The surface this binder covered lay mostly near the C-terminal end of a MutT-like nucleotide pyrophosphohydrolase from an unclassified Caudoviricetes virus, where a loop runs into a helix bearing both acidic and nonpolar side chains. The binder was a helical miniprotein of 81 residues. Every structure and every shift in binding described here came from computation, and none was checked by measurement.

Target sequence: MNRDETKPRPKVGVSLLIVREFEGKPFVLLGQRKGSHGENEWGTPGGHQEFGESYEDTALNEKTEECGDKLVISRPRFLCLTNMRAYMDQGKHYADVGMVAHWISGDPQLMEPEKCLGWTWHPIDRLPSPLFEPVENLVISYHTGQPYFA

Starting binder: MSDIEEEIRRLLEQIEERGLDASEKYTLLKLALRRLRRRLGRKGERSPRIDELYRMLMRMLMEAAREEAREERRRRRRRRR

This is the structural model for those sequences.
Amino acid sequence: MNRDETKPRPKVGVSLLIVREFEGKPFVLLGQRKGSHGENEWGTPGGHQEFGESYEDTALNEKTEECGDKLVISRPRFLCLTNMRAYMDQGKHYADVGMVAHWISGDPQLMEPEKCLGWTWHPIDRLPSPLFEPVENLVISYHTGQPYFA
Amino acid sequence: MSDIEEEIRRLLEQIEERGLDASEKYTLLKLALRRLRRRLGRKGERSPRIDELYRMLMRMLMEAAREEAREERRRRRRRRR
Repeated sequence: MNRDETKPRPKVGVSLLIVREFEGKPFVLLGQRKGSHGENEWGTPGGHQEFGESYEDTALNEKTEECGDKLVISRPRFLCLTNMRAYMDQGKHYADVGMVAHWISGDPQLMEPEKCLGWTWHPIDRLPSPLFEPVENLVISYHTGQPYFA
Repeated sequence: MSDIEEEIRRLLEQIEERGLDASEKYTLLKLALRRLRRRLGRKGERSPRIDELYRMLMRMLMEAAREEAREERRRRRRRRR
């Protein structure tokens, strides 16, 4: 192989779209990112896949770590894959596994205030700006079924 | 008007003028959205006008994506006959 094996490699991460209906209208859980790539962009709960985790494990673990265990959601399912290259000028490249779940009960708590400015519900037809790149794709996939974003 | 606003305005004019199909519109709108997101992440470049432009591009992108999905469903139904 001609490639240098010591070059940096993309990481695997998960983004979790949590959908809650208010009077039949879908809302999604977003927070403004802080202290990392995509700072001030609106993101979902999510983070790095750890060794041995399924993507569902990663989604649920990150939800609990960031939003607490009083927020109860359905088992996450796969929605789309984003080849997340938009932040390479900040040294970040991820295979972002986009997952979706629906809200069952409870409210999010801000468990990691150093990473996020707070969690709020937003109508899916009036989202805040700008969105973290994989969240743009999650929303598109939620409406269209598109499974892959290059 | 800022440089990014003018760039996006020209792109939107081209989209309207050139009878582009849904896939072509999607591709160009996705690119524009990426460029605009980068500008919104920089200090001093954020404004209500730029935020509104981002939201407008998102709405147009969603419309193009839905149109493309409808076209694909119609193609599949015809093949099943």

Residues numbered above 81 always belong to the target, and lower numbers belong to the binder unless stated otherwise. At the start, the binder's second helix placed Lys30 at Asn137 and Arg37 at Glu136, while its third helix laid Tyr54 along the Ser129–Leu131 loop and Leu61 against Ile140. Each mutant was built on, and compared with, the best design so far, called the reference.

The predicted effect of R37H+L40H on affinity was severely detrimental. Arg37 had formed a salt bridge with Glu136 and lain against Pro130, Glu133 and the target's Glu41, while Leu40 rested on Pro130. The mutant could not be placed reliably on the target. Histidine, shorter than arginine and mostly uncharged, probably could not sustain the bridge, though either substitution may have contributed.

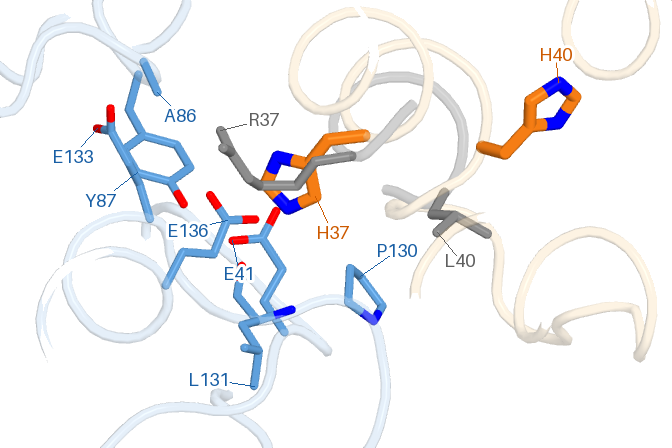
R37H+L40H near the target's Glu41, Pro130, Glu133 and Glu136, with old side chains in gray, new ones in orange and target residues in blue. Dashes in these pictures mark polar contacts in a single prediction; a bond that most other predictions lack is treated as absent in the text.

For M62I, the predicted outcome was a gain of affinity. Met62, in the third helix, had touched Val139, Ile140 and His143, and isoleucine kept only the last two. Elsewhere, Tyr26 gained a hydrogen bond to Gln146, and Arg37 and Tyr54 settled against Glu136. The compact, branched side chain may have let the whole binder seat better. This mutant became the reference.

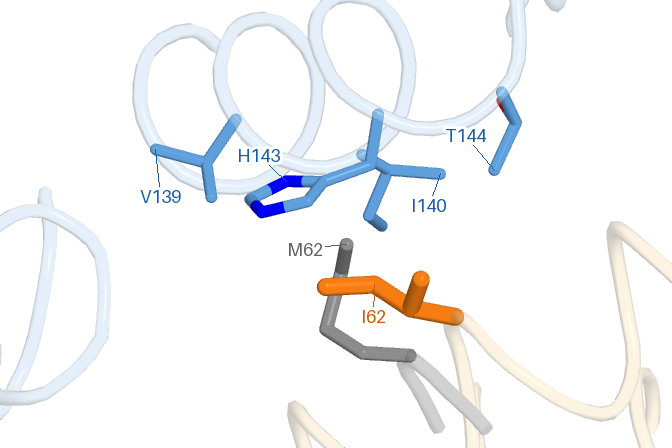
M62I beside Val139, Ile140 and His143.

G41K+R46L was modelled as a strongly affinity-reducing change. Where Gly41 had only grazed the target, lysine reached Tyr87 and paired with Asp89, but Arg42 lost its own salt bridge to that aspartate. In the binder's loop, leucine could not reproduce the hydrogen bond from Arg46 to the Ser129 backbone. The mutant seemed to have swapped one bridge for another while giving up an anchor.

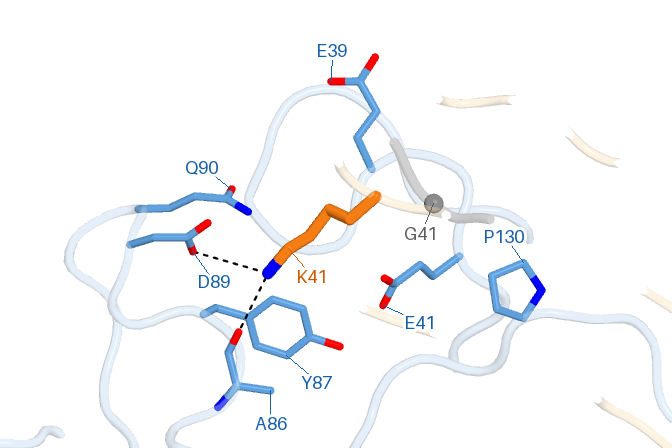
G41K near the target's Glu41, Tyr87 and Asp89.

Binding after R46L+Y54H was predicted to be far worse than that of the reference. The Arg46 hydrogen bond disappeared again. Tyr54 had hydrogen-bonded to both Glu136 and the Leu131 backbone, whereas the smaller histidine made neither bond and only leaned on Ser129 and Leu131. Both substitutions thus removed polar links to the same target loop.

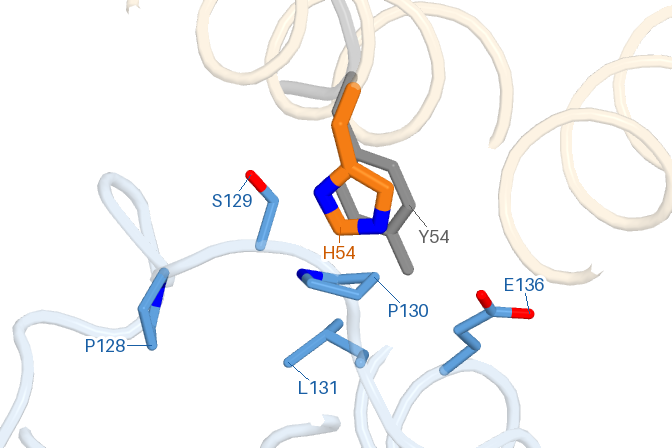
Y54H with Ser129, Pro130, Leu131 and Glu136.

With L40M+A69I, the modelled grip on the target tightened. Leu40 had covered Pro130 alone, and the longer, flexible methionine reached Ser129 too. Farther along the third helix, isoleucine met Thr144 where alanine had made no lasting contact. Added packing at either end of the interface could explain the gain, and both substitutions were carried forward.

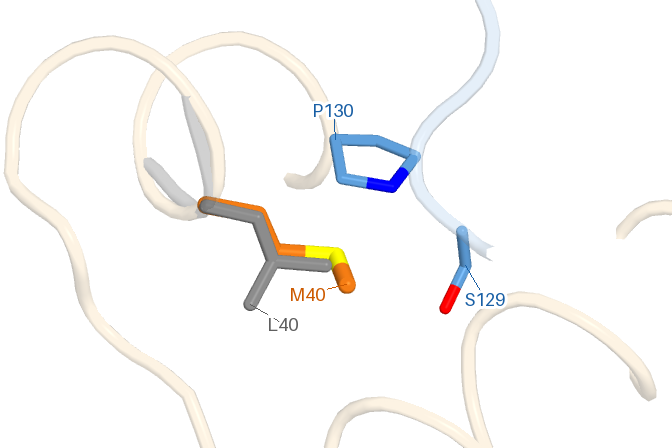
L40M beside Ser129 and Pro130.

Following R37Y+M58N, the complex was predicted to be much less stable. Arg37 had bridged to Glu136, and Met58 had lain across Glu136 and Val139. Neither replacement held a steady contact, and the binder adopted a different pose, perhaps because a charge and a nonpolar contact had both vanished from the center of the site.

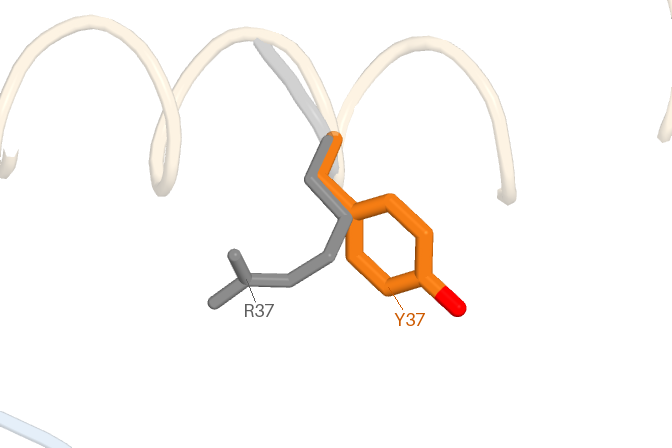
R37Y, with the old binder laid onto the new pose and no target residue close enough to draw.

The computed effect of K30T+R66Y was detrimental. Tyrosine did more than the loosely placed Arg66, resting on Thr144 and hydrogen-bonding to the His143 backbone. However, the short threonine lost the bond from Lys30 to Asn137, and Tyr26 let go of Gln146. Those losses apparently outweighed the new contacts.

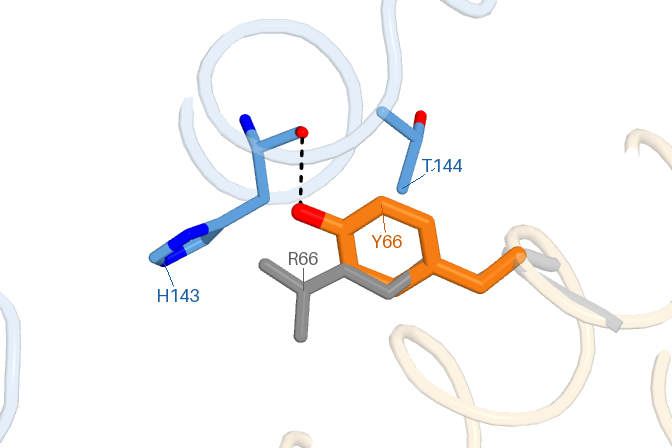
R66Y next to His143 and Thr144.

For M40A+R55Q, the prediction was a loss of affinity. Glutamine looked helpful locally: it removed the positive charge of Arg55 from beside Arg126 and hydrogen-bonded to the Leu127 backbone. But alanine kept only Pro130 of methionine's partners, and Arg37 no longer lay against Glu136. Reduced packing may have been the cost, despite several contacts gained elsewhere.

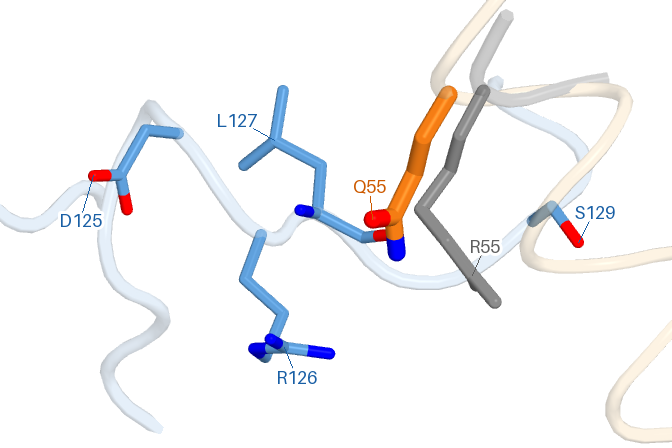
R55Q near Arg126 and Leu127.

E52D+Y54I was an affinity-reducing change in the model. Position 52 merely brushed Arg126 before and after. Isoleucine, having no hydroxyl, lost the Tyr54 hydrogen bonds and touched only Ser129. Lys30 picked up contacts with Glu136, Ile140 and Phe149, but these seemingly could not make up for the tyrosine.

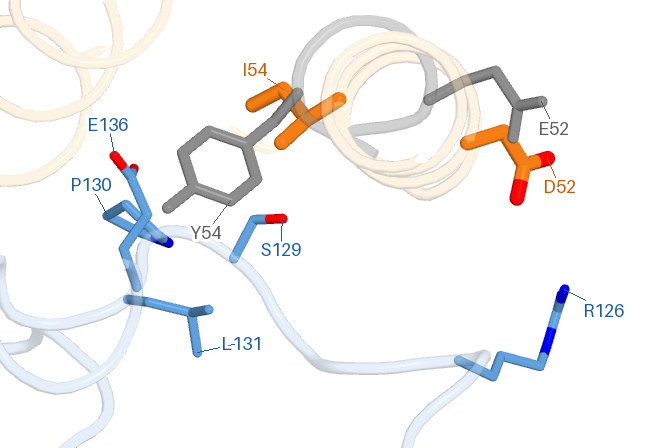
Y54I and E52D with Arg126, Ser129, Leu131 and Glu136.

Predicted binding after M58R was much worse than that of the reference. The arginine traded methionine's packing on Glu136 and Val139 for contact with Leu131 and a salt bridge to Glu136. Meanwhile Arg37 lost its bridge to that same glutamate, and Ile62 came away from Ile140. The new charge appeared to compete for a partner that was already taken.

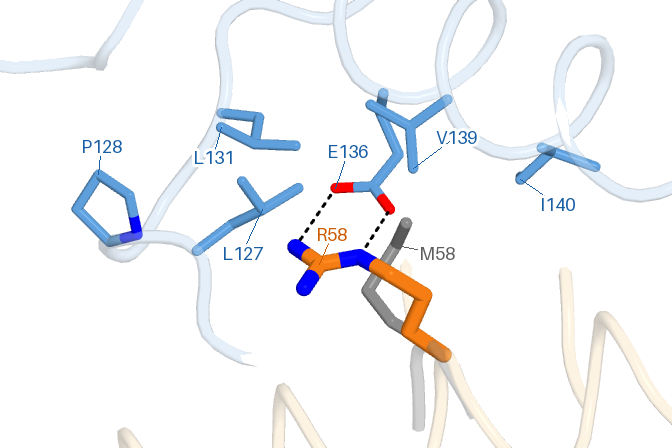
M58R among Leu131, Glu136, Val139 and Ile140.

The computed grip of R34K+M40E loosened. Arg34 had hardly engaged the target, and lysine made no steady contact. Glutamate abandoned the Met40 contacts with Ser129 and Pro130, plausibly because a carboxylate prefers water to a proline ring. New salt bridges from Lys30 and Arg37 did not rescue the mutant.

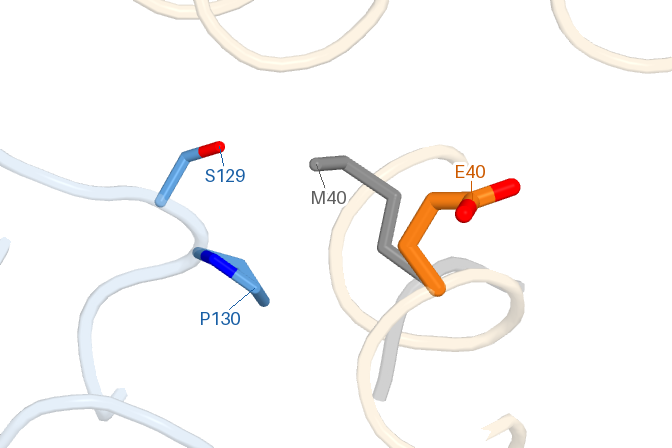
M40E near Ser129 and Pro130.

Following R42L+R66Q, the modelled complex was about equally stable. Leucine gave up the salt bridge from Arg42 to Asp89, while glutamine skimmed His143 and Thr144 just as Arg66 had. That outlying bridge was probably worth little. The reference was kept.

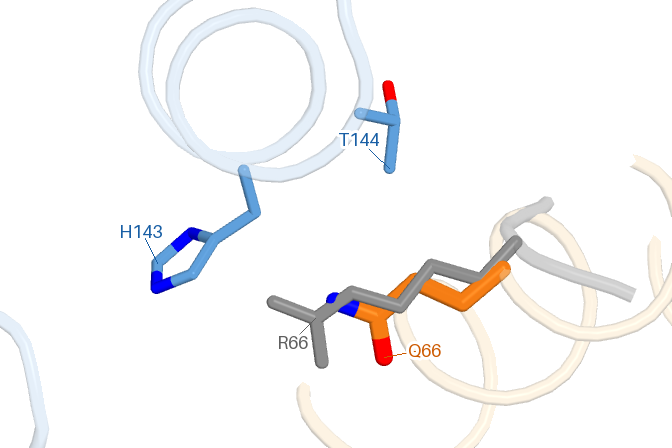
R66Q beside His143 and Thr144.

The expected effect of G41A+A65S on affinity was beneficial. Unlike glycine, Ala41 packed against the target's Glu41, and its backbone hydrogen-bonded to the target's Asn40. Ser65 preserved alanine's contact with Thr144 while adding hydrogen bonds to Thr144 and Gln146. Arg37 also gained a salt bridge to the target's Glu41. These small additions seemed to fit without crowding their neighbors, and the pair entered the reference together.

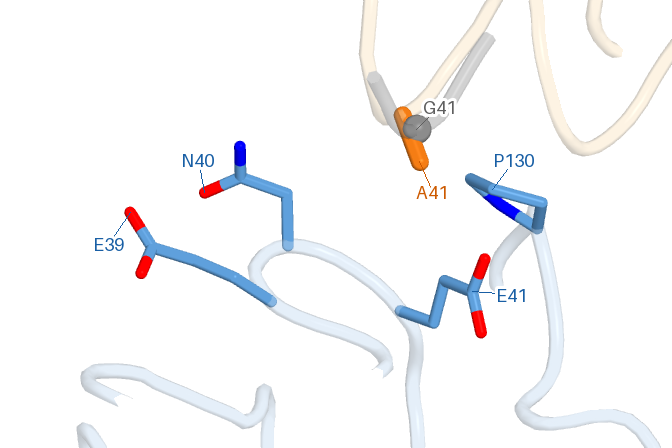
G41A with the target's Glu39, Asn40, Glu41 and Pro130.

For E52Q+M58Y, the predicted outcome was a large loss of affinity. Glu52 had by now formed a salt bridge with Arg126, which neutral glutamine lost. Tyrosine touched more than Met58 had, adding Leu131, Ile140 and a hydrogen bond to the Glu136 backbone. Yet Arg37 and Tyr54 stopped packing against Glu136, and Tyr26 lost its bond to Gln146, suggesting that the bulky ring displaced other contacts.

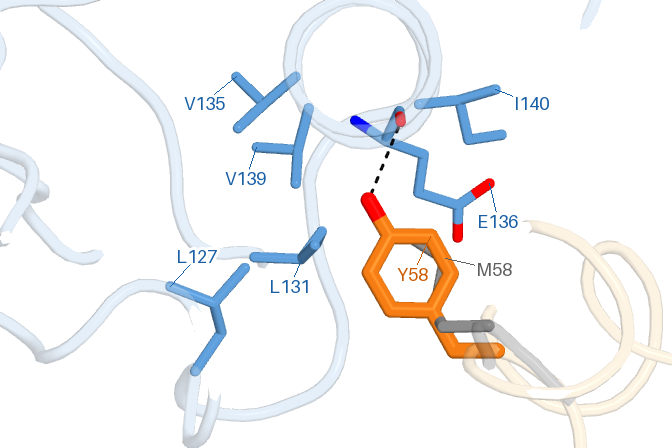
M58Y among Leu131, Glu136, Val139 and Ile140.

K30R+R37L was computed to be a sharply affinity-reducing change. Arg30 retained lysine's bond to Asn137 and added a bridge to Glu136. Leu37, however, kept only Pro130, forfeiting the bridges to Glu136 and the target's Glu41, while Tyr26 and Leu33 also lost contacts. A positive charge at position 30 apparently could not stand in for one at 37.

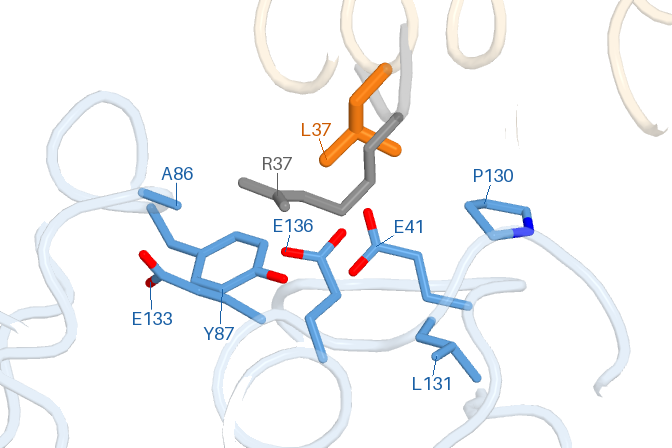
R37L near the target's Glu41, Pro130, Glu133 and Glu136.

Binding after E52P+I62Q was expected to fall far below that of the reference. Glu52 had paired with Arg126, and Ile62 had covered Ile140 and His143, but the mutant had no trustworthy pose in which to read new contacts. Proline may have disrupted the third helix, and polar glutamine may have suited Ile140 poorly.

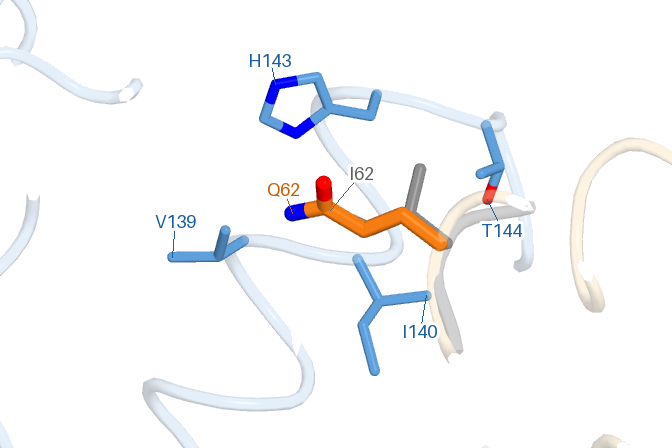
I62Q near Ile140 and His143, with the mutant laid onto the earlier design's pose.

With M40R+I62M, the predicted grip loosened greatly. Arg40 stayed on Pro130 and hydrogen-bonded to Ser129, and Met62 touched the same residues as isoleucine. The visible damage lay elsewhere: Tyr26 lost its bond to Gln146, and Arg37 lost Pro130 and its bridge to the target's Glu41. Undoing the earlier M62I gain probably contributed, as might placing a second arginine so near Arg37.

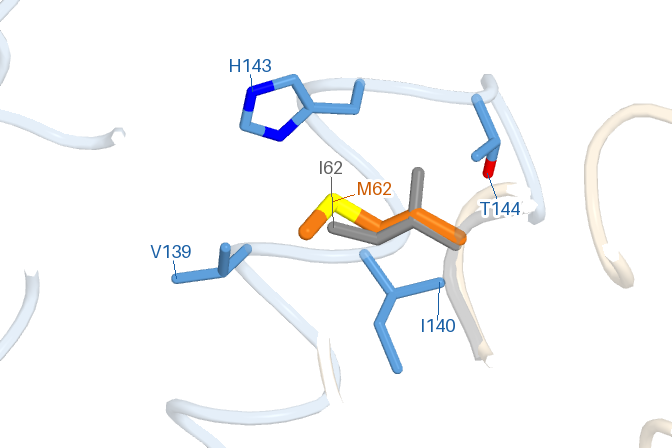
I62M beside Val139, Ile140 and His143.

Following M58Q, the complex was computed to be less stable. Glutamine is close to methionine in size, yet it only grazed Leu127, Leu131 and Val139, where Met58 had packed against Glu136 and Val139. This single substitution suggested that the position needed nonpolar character as well as a suitable size.

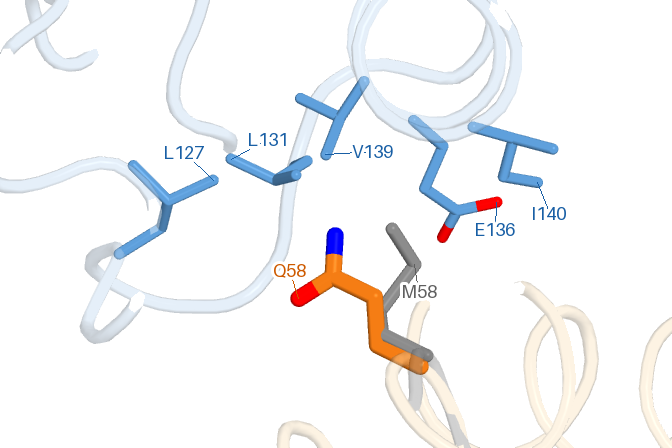
M58Q near Leu127, Leu131, Glu136 and Val139.

For Q14N+R66A, no real effect on affinity was expected. Position 14, in the first helix, had no lasting target contact with either residue. Alanine surrendered most of the Arg66 contact with Thr144 at no apparent cost, and the reference stayed in place.

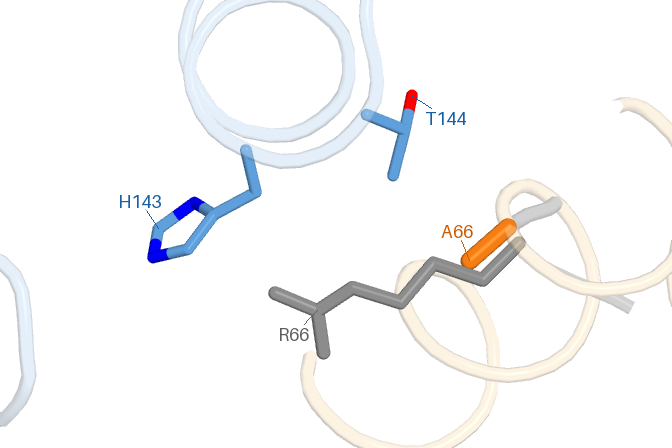
R66A next to His143 and Thr144.

The best design overall therefore carried L40M+G41A+M62I+A65S+A69I. It was predicted to bind far better than the starting binder, with a confidently modelled interface.

Final binder: MSDIEEEIRRLLEQIEERGLDASEKYTLLKLALRRLRRRMARKGERSPRIDELYRMLMRMLIEASREEIREERRRRRRRRR

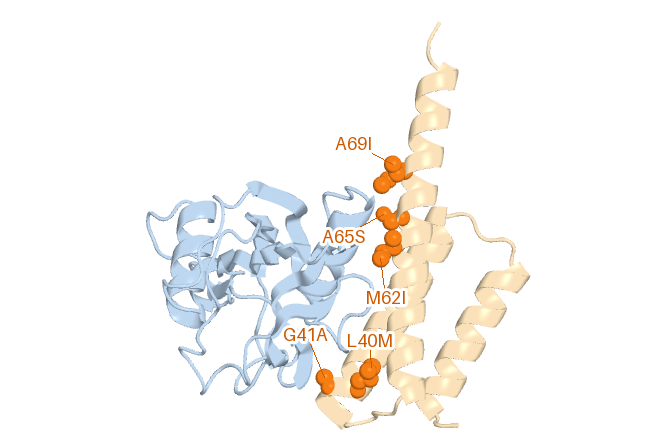
The final complex, with the target in pale blue, the binder in pale orange and side chains that differ from the start as orange spheres.

For this target, the predictions favored a binder built around Glu136 and the Ser129–Leu131 loop. They favored arginine at 37 to bridge Glu136 and the target's Glu41, tyrosine at 54 to both pack and hydrogen-bond, and Arg46 and Lys30 to reach Ser129 and Asn137, although these positions were only changed alongside others. Nonpolar side chains of moderate size did best next to this polar core: methionine at 58 over Val139, isoleucine at 62 against Ile140 and His143, and methionine at 40 on Pro130. At the edges, the preferred designs had alanine at 41, serine at 65 and isoleucine at 69, while positions 14, 42 and 66 tolerated some change. The predictions argued against charged residues at 40, polar or bulky ones at 58, proline in the third helix, and new contacts bought by unseating Arg37 or Tyr54.